# An antibody Fv against a Bradyrhizobium DUF6894 protein

The target is a DUF6894 domain-containing protein from Bradyrhizobium; the sequence here may be just one domain of it.

Target sequence: MRRYHFDLVDTNSVTDAGGALLADDDQARNVARDLAQEVRETRPQLVGRGYGISVRAANGAEVFRVEIDPKKENGR

The site combines a helical face, including D34, L35 and E38, with strand residues such as F6, G18, G19 and L22. Farther along the helix, T42 leads into R43, P44 and Q45.

The binder is an antibody Fv, with VH and VL each numbered sequentially.

Starting design: VH: EVQLQESGPSLVKPSQTLSLTCSVTGDSITSGVWSWIRKFPGNKLEYMGYINYDGDTYYHPSLKSRISITRDTSKNQYYLQLNSVTTEDTATYYCARDSLDYWGQGTSVTVSS VL: DIVLTQSPATLSVTPGDSVSLSCRASQSIGQKLHWYQQKSHESPRLLIKYAYLDMSGIPSRFSGSGSGTDFTLSINSVETEDFGMYFCQQSSNKPYTFGGGTKLEIK

In silico complex, binder last:
Amino acid sequence: MRRYHFDLVDTNSVTDAGGALLADDDQARNVARDLAQEVRETRPQLVGRGYGISVRAANGAEVFRVEIDPKKENGR
Amino acid sequence: EVQLQESGPSLVKPSQTLSLTCSVTGDSITSGVWSWIRKFPGNKLEYMGYINYDGDTYYHPSLKSRISITRDTSKNQYYLQLNSVTTEDTATYYCARDSLDYWGQGTSVTVSS
Amino acid sequence: DIVLTQSPATLSVTPGDSVSLSCRASQSIGQKLHWYQQKSHESPRLLIKYAYLDMSGIPSRFSGSGSGTDFTLSINSVETEDFGMYFCQQSSNKPYTFGGGTKLEIK
């Protein structure tokens, strides 16, 4: 079991979104995806502004990030 | 800090309309999803419905014929109306921000003659 | 409607004990299971979101686990302020539903 921390982030701000004791990075990614979907559904004004869910390990290092915005290909 | 506060009558007669107000501070009701939940005697919780940032509503199917959730964005308030109440509507009513992370203090409503 | 069954209905413990509260869903809800605490004369307080995510300001002794149909809220070393009602809630399918609650009380 590993401790993960989740923040809602953009270039200018960090908002604590919680923590979890999880088995691995795959579980942490699923939690981050649920958080990202919640933001899209309940805070649509944040969509398109470069927000993401930052997932950090216990040492404070970001292990991955799930973007709020739909992925764009080539030029976006 | 987000705060929600319910207000309205504590006693309503059967067949009347229950009307409650939720006053929101620390957040705009045009930027989220805003819910009503009630807790019956015996600790049974029921999610009644919501009004979202666009003004669209969702209602629990069992309440759909009698419930209305509306808002006044200039006052940052949203409202519950429940028509044709019976004693079975006696409950504590809560307003809350979805995903139910901030709740009001709750208001107790008794439906009685 | 998805039925959430919480067990036990009442759990009597001494402060310092570690406990587990169960919530079982009538069909799979993935990770869309949330836990609330309600103390006497207070409104519900969100403890755990999406089965695992502890909310800001929640003591680290609270943790959630499970997926699909079987979920657990664990309290490591219960403190006197932890006594009260605990509810699970699902957001997988409308209408959203709550479990019947577990009362955590002092032995």
């Amino acid at each position: 079991m590993r401790r993960y921390h989740f923040d809602l982030v953009d270039t200018n701000s960090v908002t604590d979104a919680g923590g979890a004791l999880l088995a691995d990075d795959d579980q942490a990614r699923n939690v981050a995806r649920d958080l990202a979907q919640e933001v899209r559904e309940t805070r649509p004004q944040l969509v398109g502004r470069g927000y993401g869910i930052s997932v950090r390990a216990a040492n404070g290092a970001e292990v991955f990030r799930v973007e709020i915005d739909p992925k764009k290909e080539n030029g976006r | 800090e987000v705060q929600l506060q319910e207000s309205g009558p504590s006693l309503v007669k059967p067949s009347q309309t229950l009307s409650l107000t939720c006053s929101v501070t620390g957040d705009s009701i045009t930027s989220g999803v805003w819910s009503w939940i009630r807790k019956f005697p015996g600790n049974k919780l029921e999610y009644m419905g919501y009004i979202n940032y666009d003004g669209d509503t969702y209602y629990h199917p069992s309440l759909k014929s009698r419930i209305s959730i509306t808002r006044d964005t200039s006052k940052n308030q949203y409202y519950l109306q429940l028509n044709s109440v019976t004693t079975e509507d006696t409950a504590t009513y809560y307003c809350a921000r979805d995903s139910l992370d901030y709740w009001g203090q709750g208001t107790s409503v008794t439906v009685s003659s | 409607d998805i039925v959430l069954t919480q067990s036990p209905a009442t759990l009597s413990v001494t402060p310092g004990d570690s406990v587990s509260l169960s919530c079982r869903a009538s069909q799979s809800i993935g990770q869309k299971l949330h836990w609330y605490q309600q103390k006497s004369h207070e409104s519900p307080r969100l403890l755990i979101k999406y089965a695992y995510l502890d909310m800001s300001g929640i003591p680290s002794r609270f943790s959630g686990s499970g997926s699909g149909t079987d979920f657990t809220l664990s309290i490591n070393s219960v403190e006197t302020e932890d006594f009260g009602m605990y509810f699970c809630q699902q957001s997988s399918n409308k209408p959203y539903t709550f479990g019947g609650g577990t009362k955590l009380e002092i032995k």

VL meets the strands and the helix, mainly through CDR-L2, while VH covers the stretch from E38 to Q45. Each candidate is an edit of the parent, the best design so far. All structures and effects on binding come from computation, not experiment.

## 1. VH G32S

VH G32, in CDR-H1, only grazes target T42 and R43. G32S likely makes the binder neither tighter nor looser than the parent, which stays. Serine brushes the same residues, and VL K49 gains packing against target E38. A small side chain seems tolerated here without adding much.

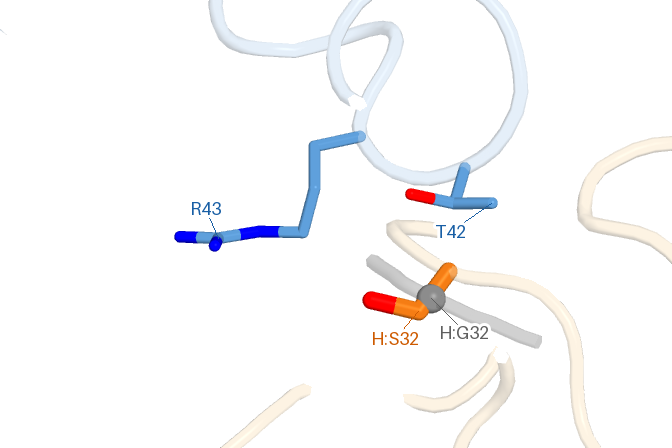
VH G32S beside T42 and R43, with the old side chain gray, the new one orange and target residues blue. Dashes in these pictures mark polar contacts in a single prediction; the discussion ignores those that don't recur across predictions.

## 2. VL K49S

VL K49 is a framework residue that forms a salt bridge with target E38. K49S is predicted to weaken the association and is dropped. The candidate has no reliable modelled pose, so its contacts are unknown. Serine is short and uncharged, which suggests that losing the salt bridge is the cost.

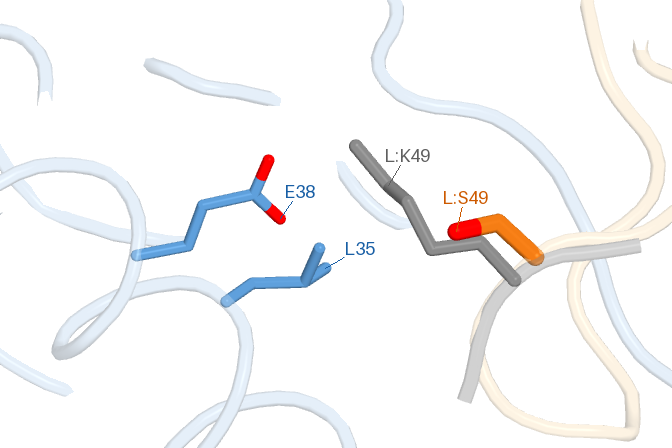
VL K49S with target L35 and E38.

## 3. VH D27N

VH D27, in CDR-H1, makes only glancing contact with target R43. D27N likely leaves complex formation unaffected, and the parent stands. Asparagine keeps the shape, removes the charge and has no lasting contact. The acid is apparently too peripheral to gain much from the arginine.

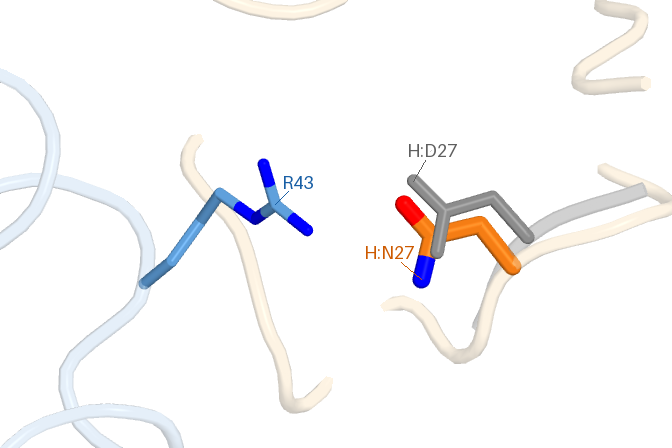
VH D27N with target R43.

## 4. VL L53W

VL L53, in CDR-L2, nestles against target F6, G18, G19 and L35, where strands meet helix. L53W likely makes a far looser binder than the parent and is discarded. No dependable pose emerges. The glycines let a side chain approach the strand closely, and a space that suits leucine probably cannot hold a rigid indole.

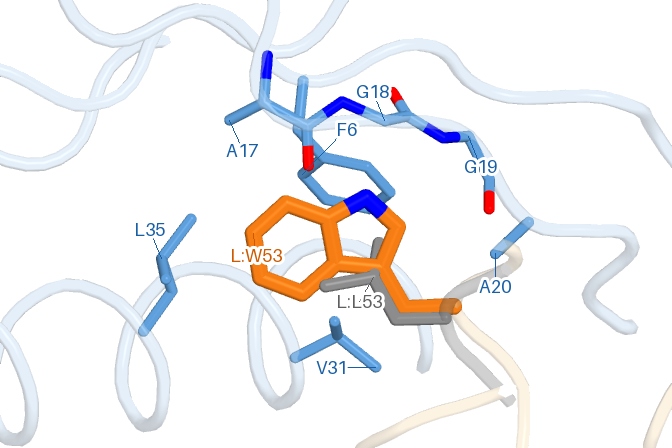
VL L53W among target residues including F6, G18, G19 and L35.

## 5. VH N52D

VH N52, in CDR-H2, has no persistent contact with the target. N52D is predicted to strengthen the association, and this candidate becomes the parent. The aspartate makes no stable contact either, but VL Q31 gains hydrogen bonds to target D34 and the N30 backbone. The effect appears indirect, and the contacts do not reveal how it arises.

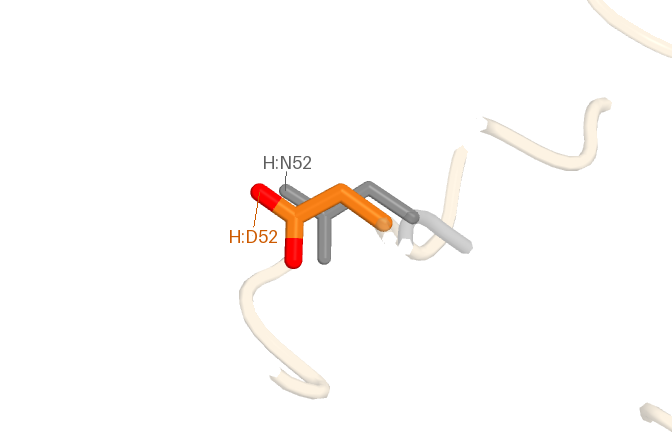
VH N52D, with no target residue near enough to be shown.

## 6. VL K32H

VL K32, in CDR-L1, lies just within reach of target D34. K32H likely disfavors complex formation, so lysine stays. Histidine also skims D34, and VL Q31 loses its hydrogen bond to the target N30 backbone. Since histidine is mostly neutral, the edit may remove an attraction to the acidic helix that needs no close contact.

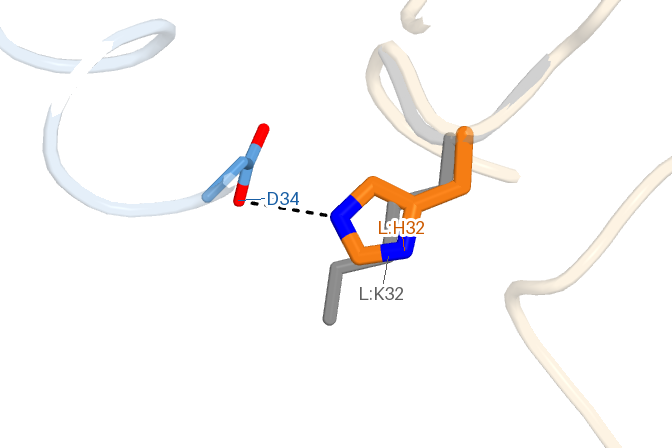
VL K32H with target D34.

## 7. VL L53Y

The parent's VL L53 rests on target F6, G18, G19 and L35. L53Y likely makes a looser binder and is not kept. Tyrosine retains F6, G18 and L35, reaches V31 and hydrogen-bonds to the G18 backbone, but leaves G19. VL D54 loses a hydrogen bond to the G19 backbone, and VL Q31 loses its bonds to N30 and D34. As with tryptophan, the ring seems too bulky, here perhaps nudging the loop away from the strand.

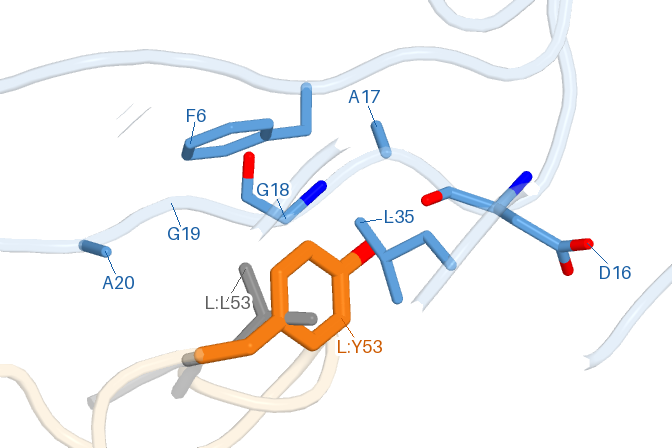
VL L53Y among target residues including F6, G18, G19 and L35.

## 8. VH S31D

VH S31, in CDR-H1, makes backbone hydrogen bonds to target R43 and Q45 and lies against Q45. S31D strengthens the predicted association and joins N52D in the parent. Aspartate keeps the same contacts, as backbone bonds permit. It forms no salt bridge in this model, though longer-range attraction to R43 could explain the gain.

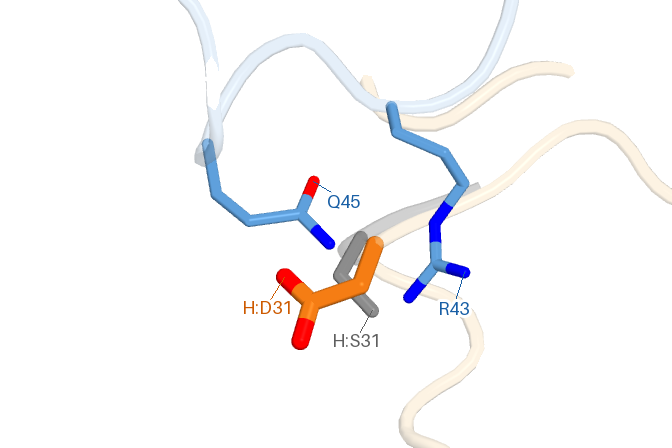
VH S31D with target R43 and Q45.

## 9. VH S99K

VH S99, in CDR-H3, touches target E38 and hydrogen-bonds to it. S99K likely disfavors complex formation, and the parent is retained. Lysine still contacts E38 but trades the hydrogen bond for a salt bridge with E41, while VL Q31 comes away from N30 and D34. The new ion pair may not repay the cost of accommodating a long, flexible side chain.

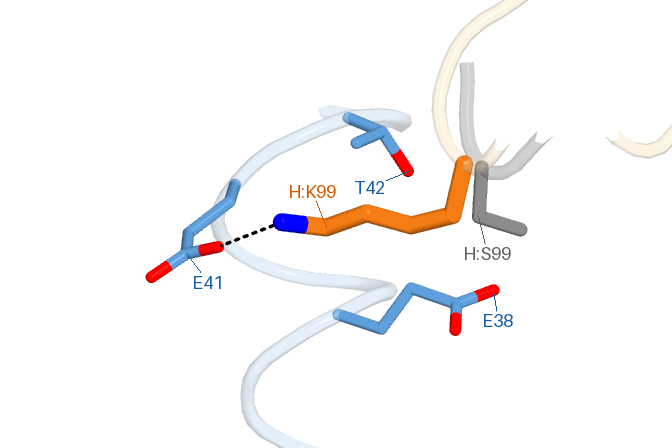
VH S99K with target E38, E41 and T42.

## 10. VL Y50R

VL Y50, in CDR-L2, lies across target D34, L35 and E38 and hydrogen-bonds to E38. Y50R likely makes a much looser binder and is set aside. Arginine forms a salt bridge with D34 but abandons L35 and E38. VH S99 also loses E38, while VH D31 gains a salt bridge with R43. The new charge pairs apparently cannot replace a ring that covers the helix and supplies a hydroxyl to it.

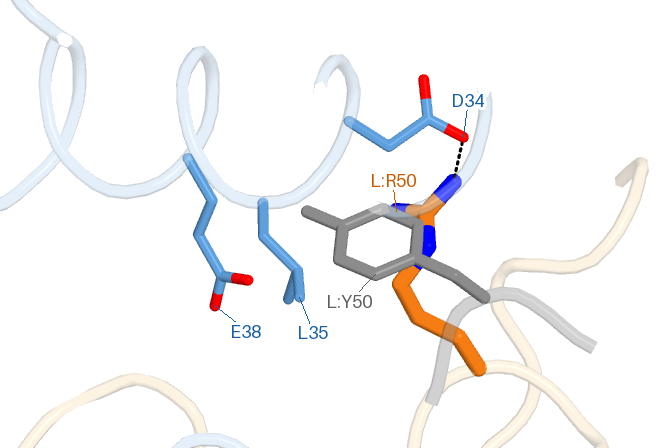
VL Y50R with target D34, L35 and E38.

## 11. VH S99P

VH S99 meets target E38 through both packing and a hydrogen bond. S99P is predicted to strengthen the association and is carried forward with N52D and S31D. Proline keeps the packing without the hydrogen bond, so that bond is dispensable. Together with the lysine result, this suggests a preference for a compact residue, and proline may also stiffen CDR-H3 in a suitable shape.

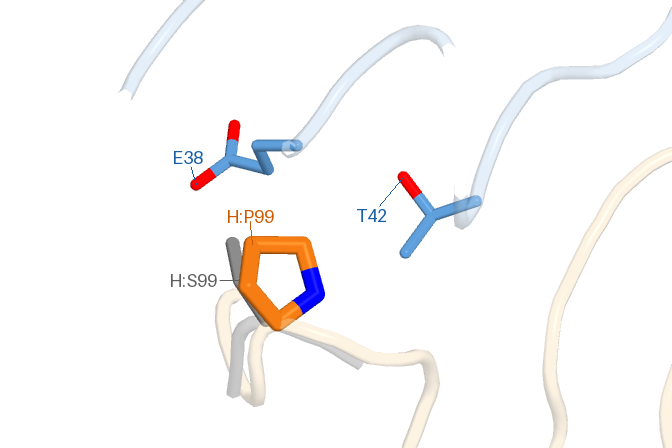
VH S99P with target E38 and T42.

## 12. VL Y52I

VL Y52, in CDR-L2, leans on target L22 and Q27 and hydrogen-bonds to Q27. Y52I likely disfavors complex formation strongly, so tyrosine stays. Isoleucine holds only L22, and VL Q31 loses N30 and D34. Hydrogen bonds gained from VH D31 to Q45 and VL S56 to D16 do not compensate. Spanning strand and helix probably requires tyrosine's reach and polar tip.

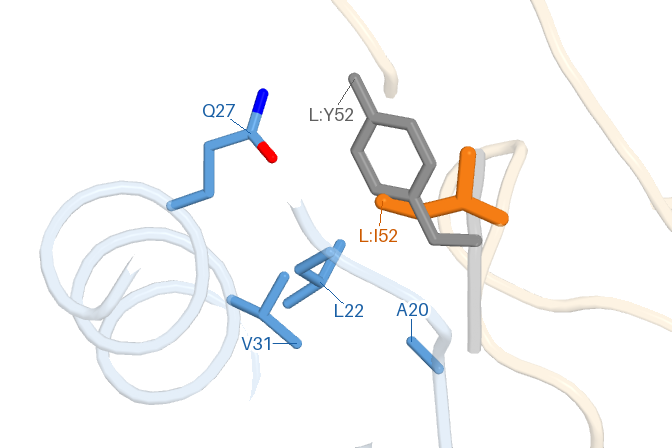
VL Y52I with target A20, L22, Q27 and V31.

## 13. VL Y96L

VL Y96, in CDR-L3, makes no consistent target contact. Y96L likely leaves the binder about as tight as the parent, which is kept. Leucine also stays clear of the target, although VL S56 gains a hydrogen bond to D16. The position seems to lie outside the working interface.

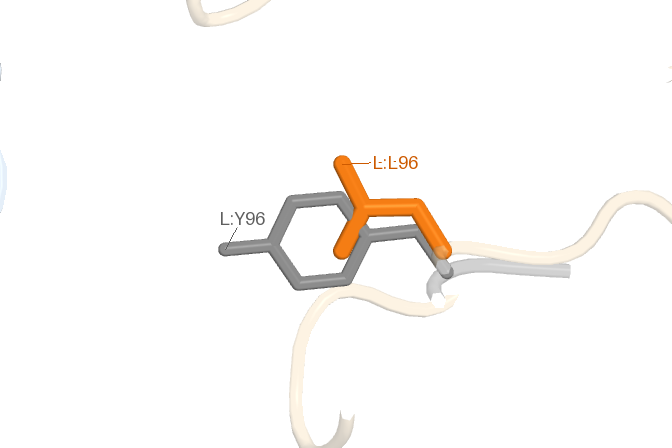
VL Y96L, with no target residue within drawing distance.

## 14. VH D27Y

VH D27 sits at the fringe of the site, scarcely meeting target R43. D27Y does not appreciably alter the predicted association and is not adopted. Tyrosine hydrogen-bonds to Q45, while VH D31 loses its backbone bond to R43. These changes may cancel, though the similar result with asparagine suggests a generally tolerant position.

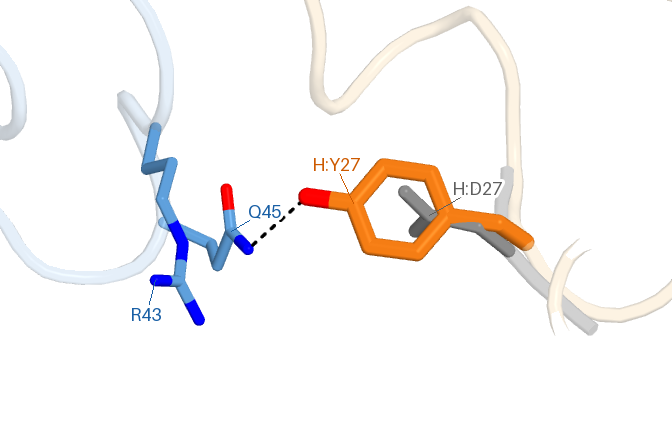
VH D27Y with target R43 and Q45.

## 15. VL Q31S

VL Q31, in CDR-L1, touches target N30 and hydrogen-bonds to its backbone and to D34. Q31S likely leaves complex formation unaffected, and the parent remains. Serine holds none of these contacts, and VL Y50 loses its packing on L35. The glutamine's bonds thus seem to contribute little. Their appearance and loss in earlier candidates may reflect shifts in pose more than they explain those outcomes.

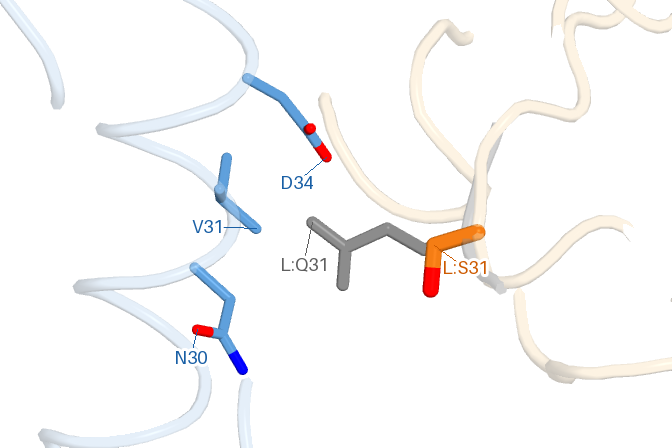
VL Q31S with target N30, V31 and D34.

## The best design

The best design carries VH S31D, N52D and S99P, with VL unchanged. It is predicted to bind far better than the starting design, and its interface is modelled with confidence.

Final design: VH: EVQLQESGPSLVKPSQTLSLTCSVTGDSITDGVWSWIRKFPGNKLEYMGYIDYDGDTYYHPSLKSRISITRDTSKNQYYLQLNSVTTEDTATYYCARDPLDYWGQGTSVTVSS VL: DIVLTQSPATLSVTPGDSVSLSCRASQSIGQKLHWYQQKSHESPRLLIKYAYLDMSGIPSRFSGSGSGTDFTLSINSVETEDFGMYFCQQSSNKPYTFGGGTKLEIK

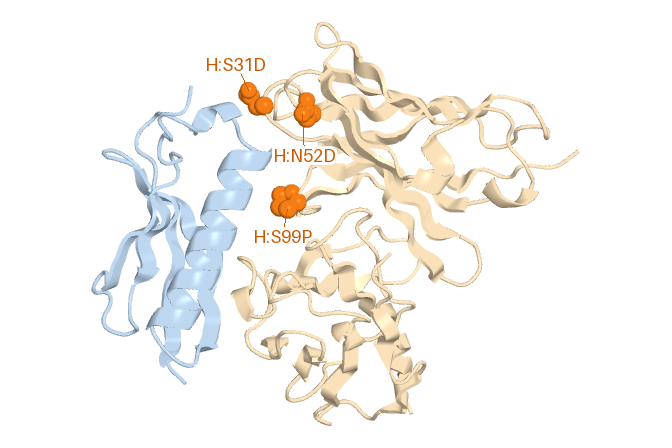
The final complex, with the target pale blue, the binder pale orange and side chains that differ from the start as orange spheres.

## What this target wants

The predictions favor an interface carried by CDR-L2 and the adjoining framework. They favor tyrosine at VL 50 across target D34, L35 and E38, tyrosine at VL 52 between L22 and Q27, and a leucine-sized side chain at VL 53 against F6, G18, G19 and L35. Lysine is preferred at VL 49 and 32, facing E38 and D34 respectively. VL D54 pairs with target R3 and the G19 backbone, although no edit tests it.

In VH, the predictions favor proline at 99 against E38, aspartate at 31 near R43, and aspartate at 52 for reasons that remain unclear. VH 27 and 32 and VL 31 and 96 tolerate the substitutions tried, without gain.

The changes to avoid are large aromatics at VL 53, removal of either CDR-L2 tyrosine, and loss of the positive charges at VL 32 and 49. Adding a long basic residue at VL 50 or VH 99 is also disfavored: on this acidic helix, a new salt bridge is not predicted to make up for a disturbed fit.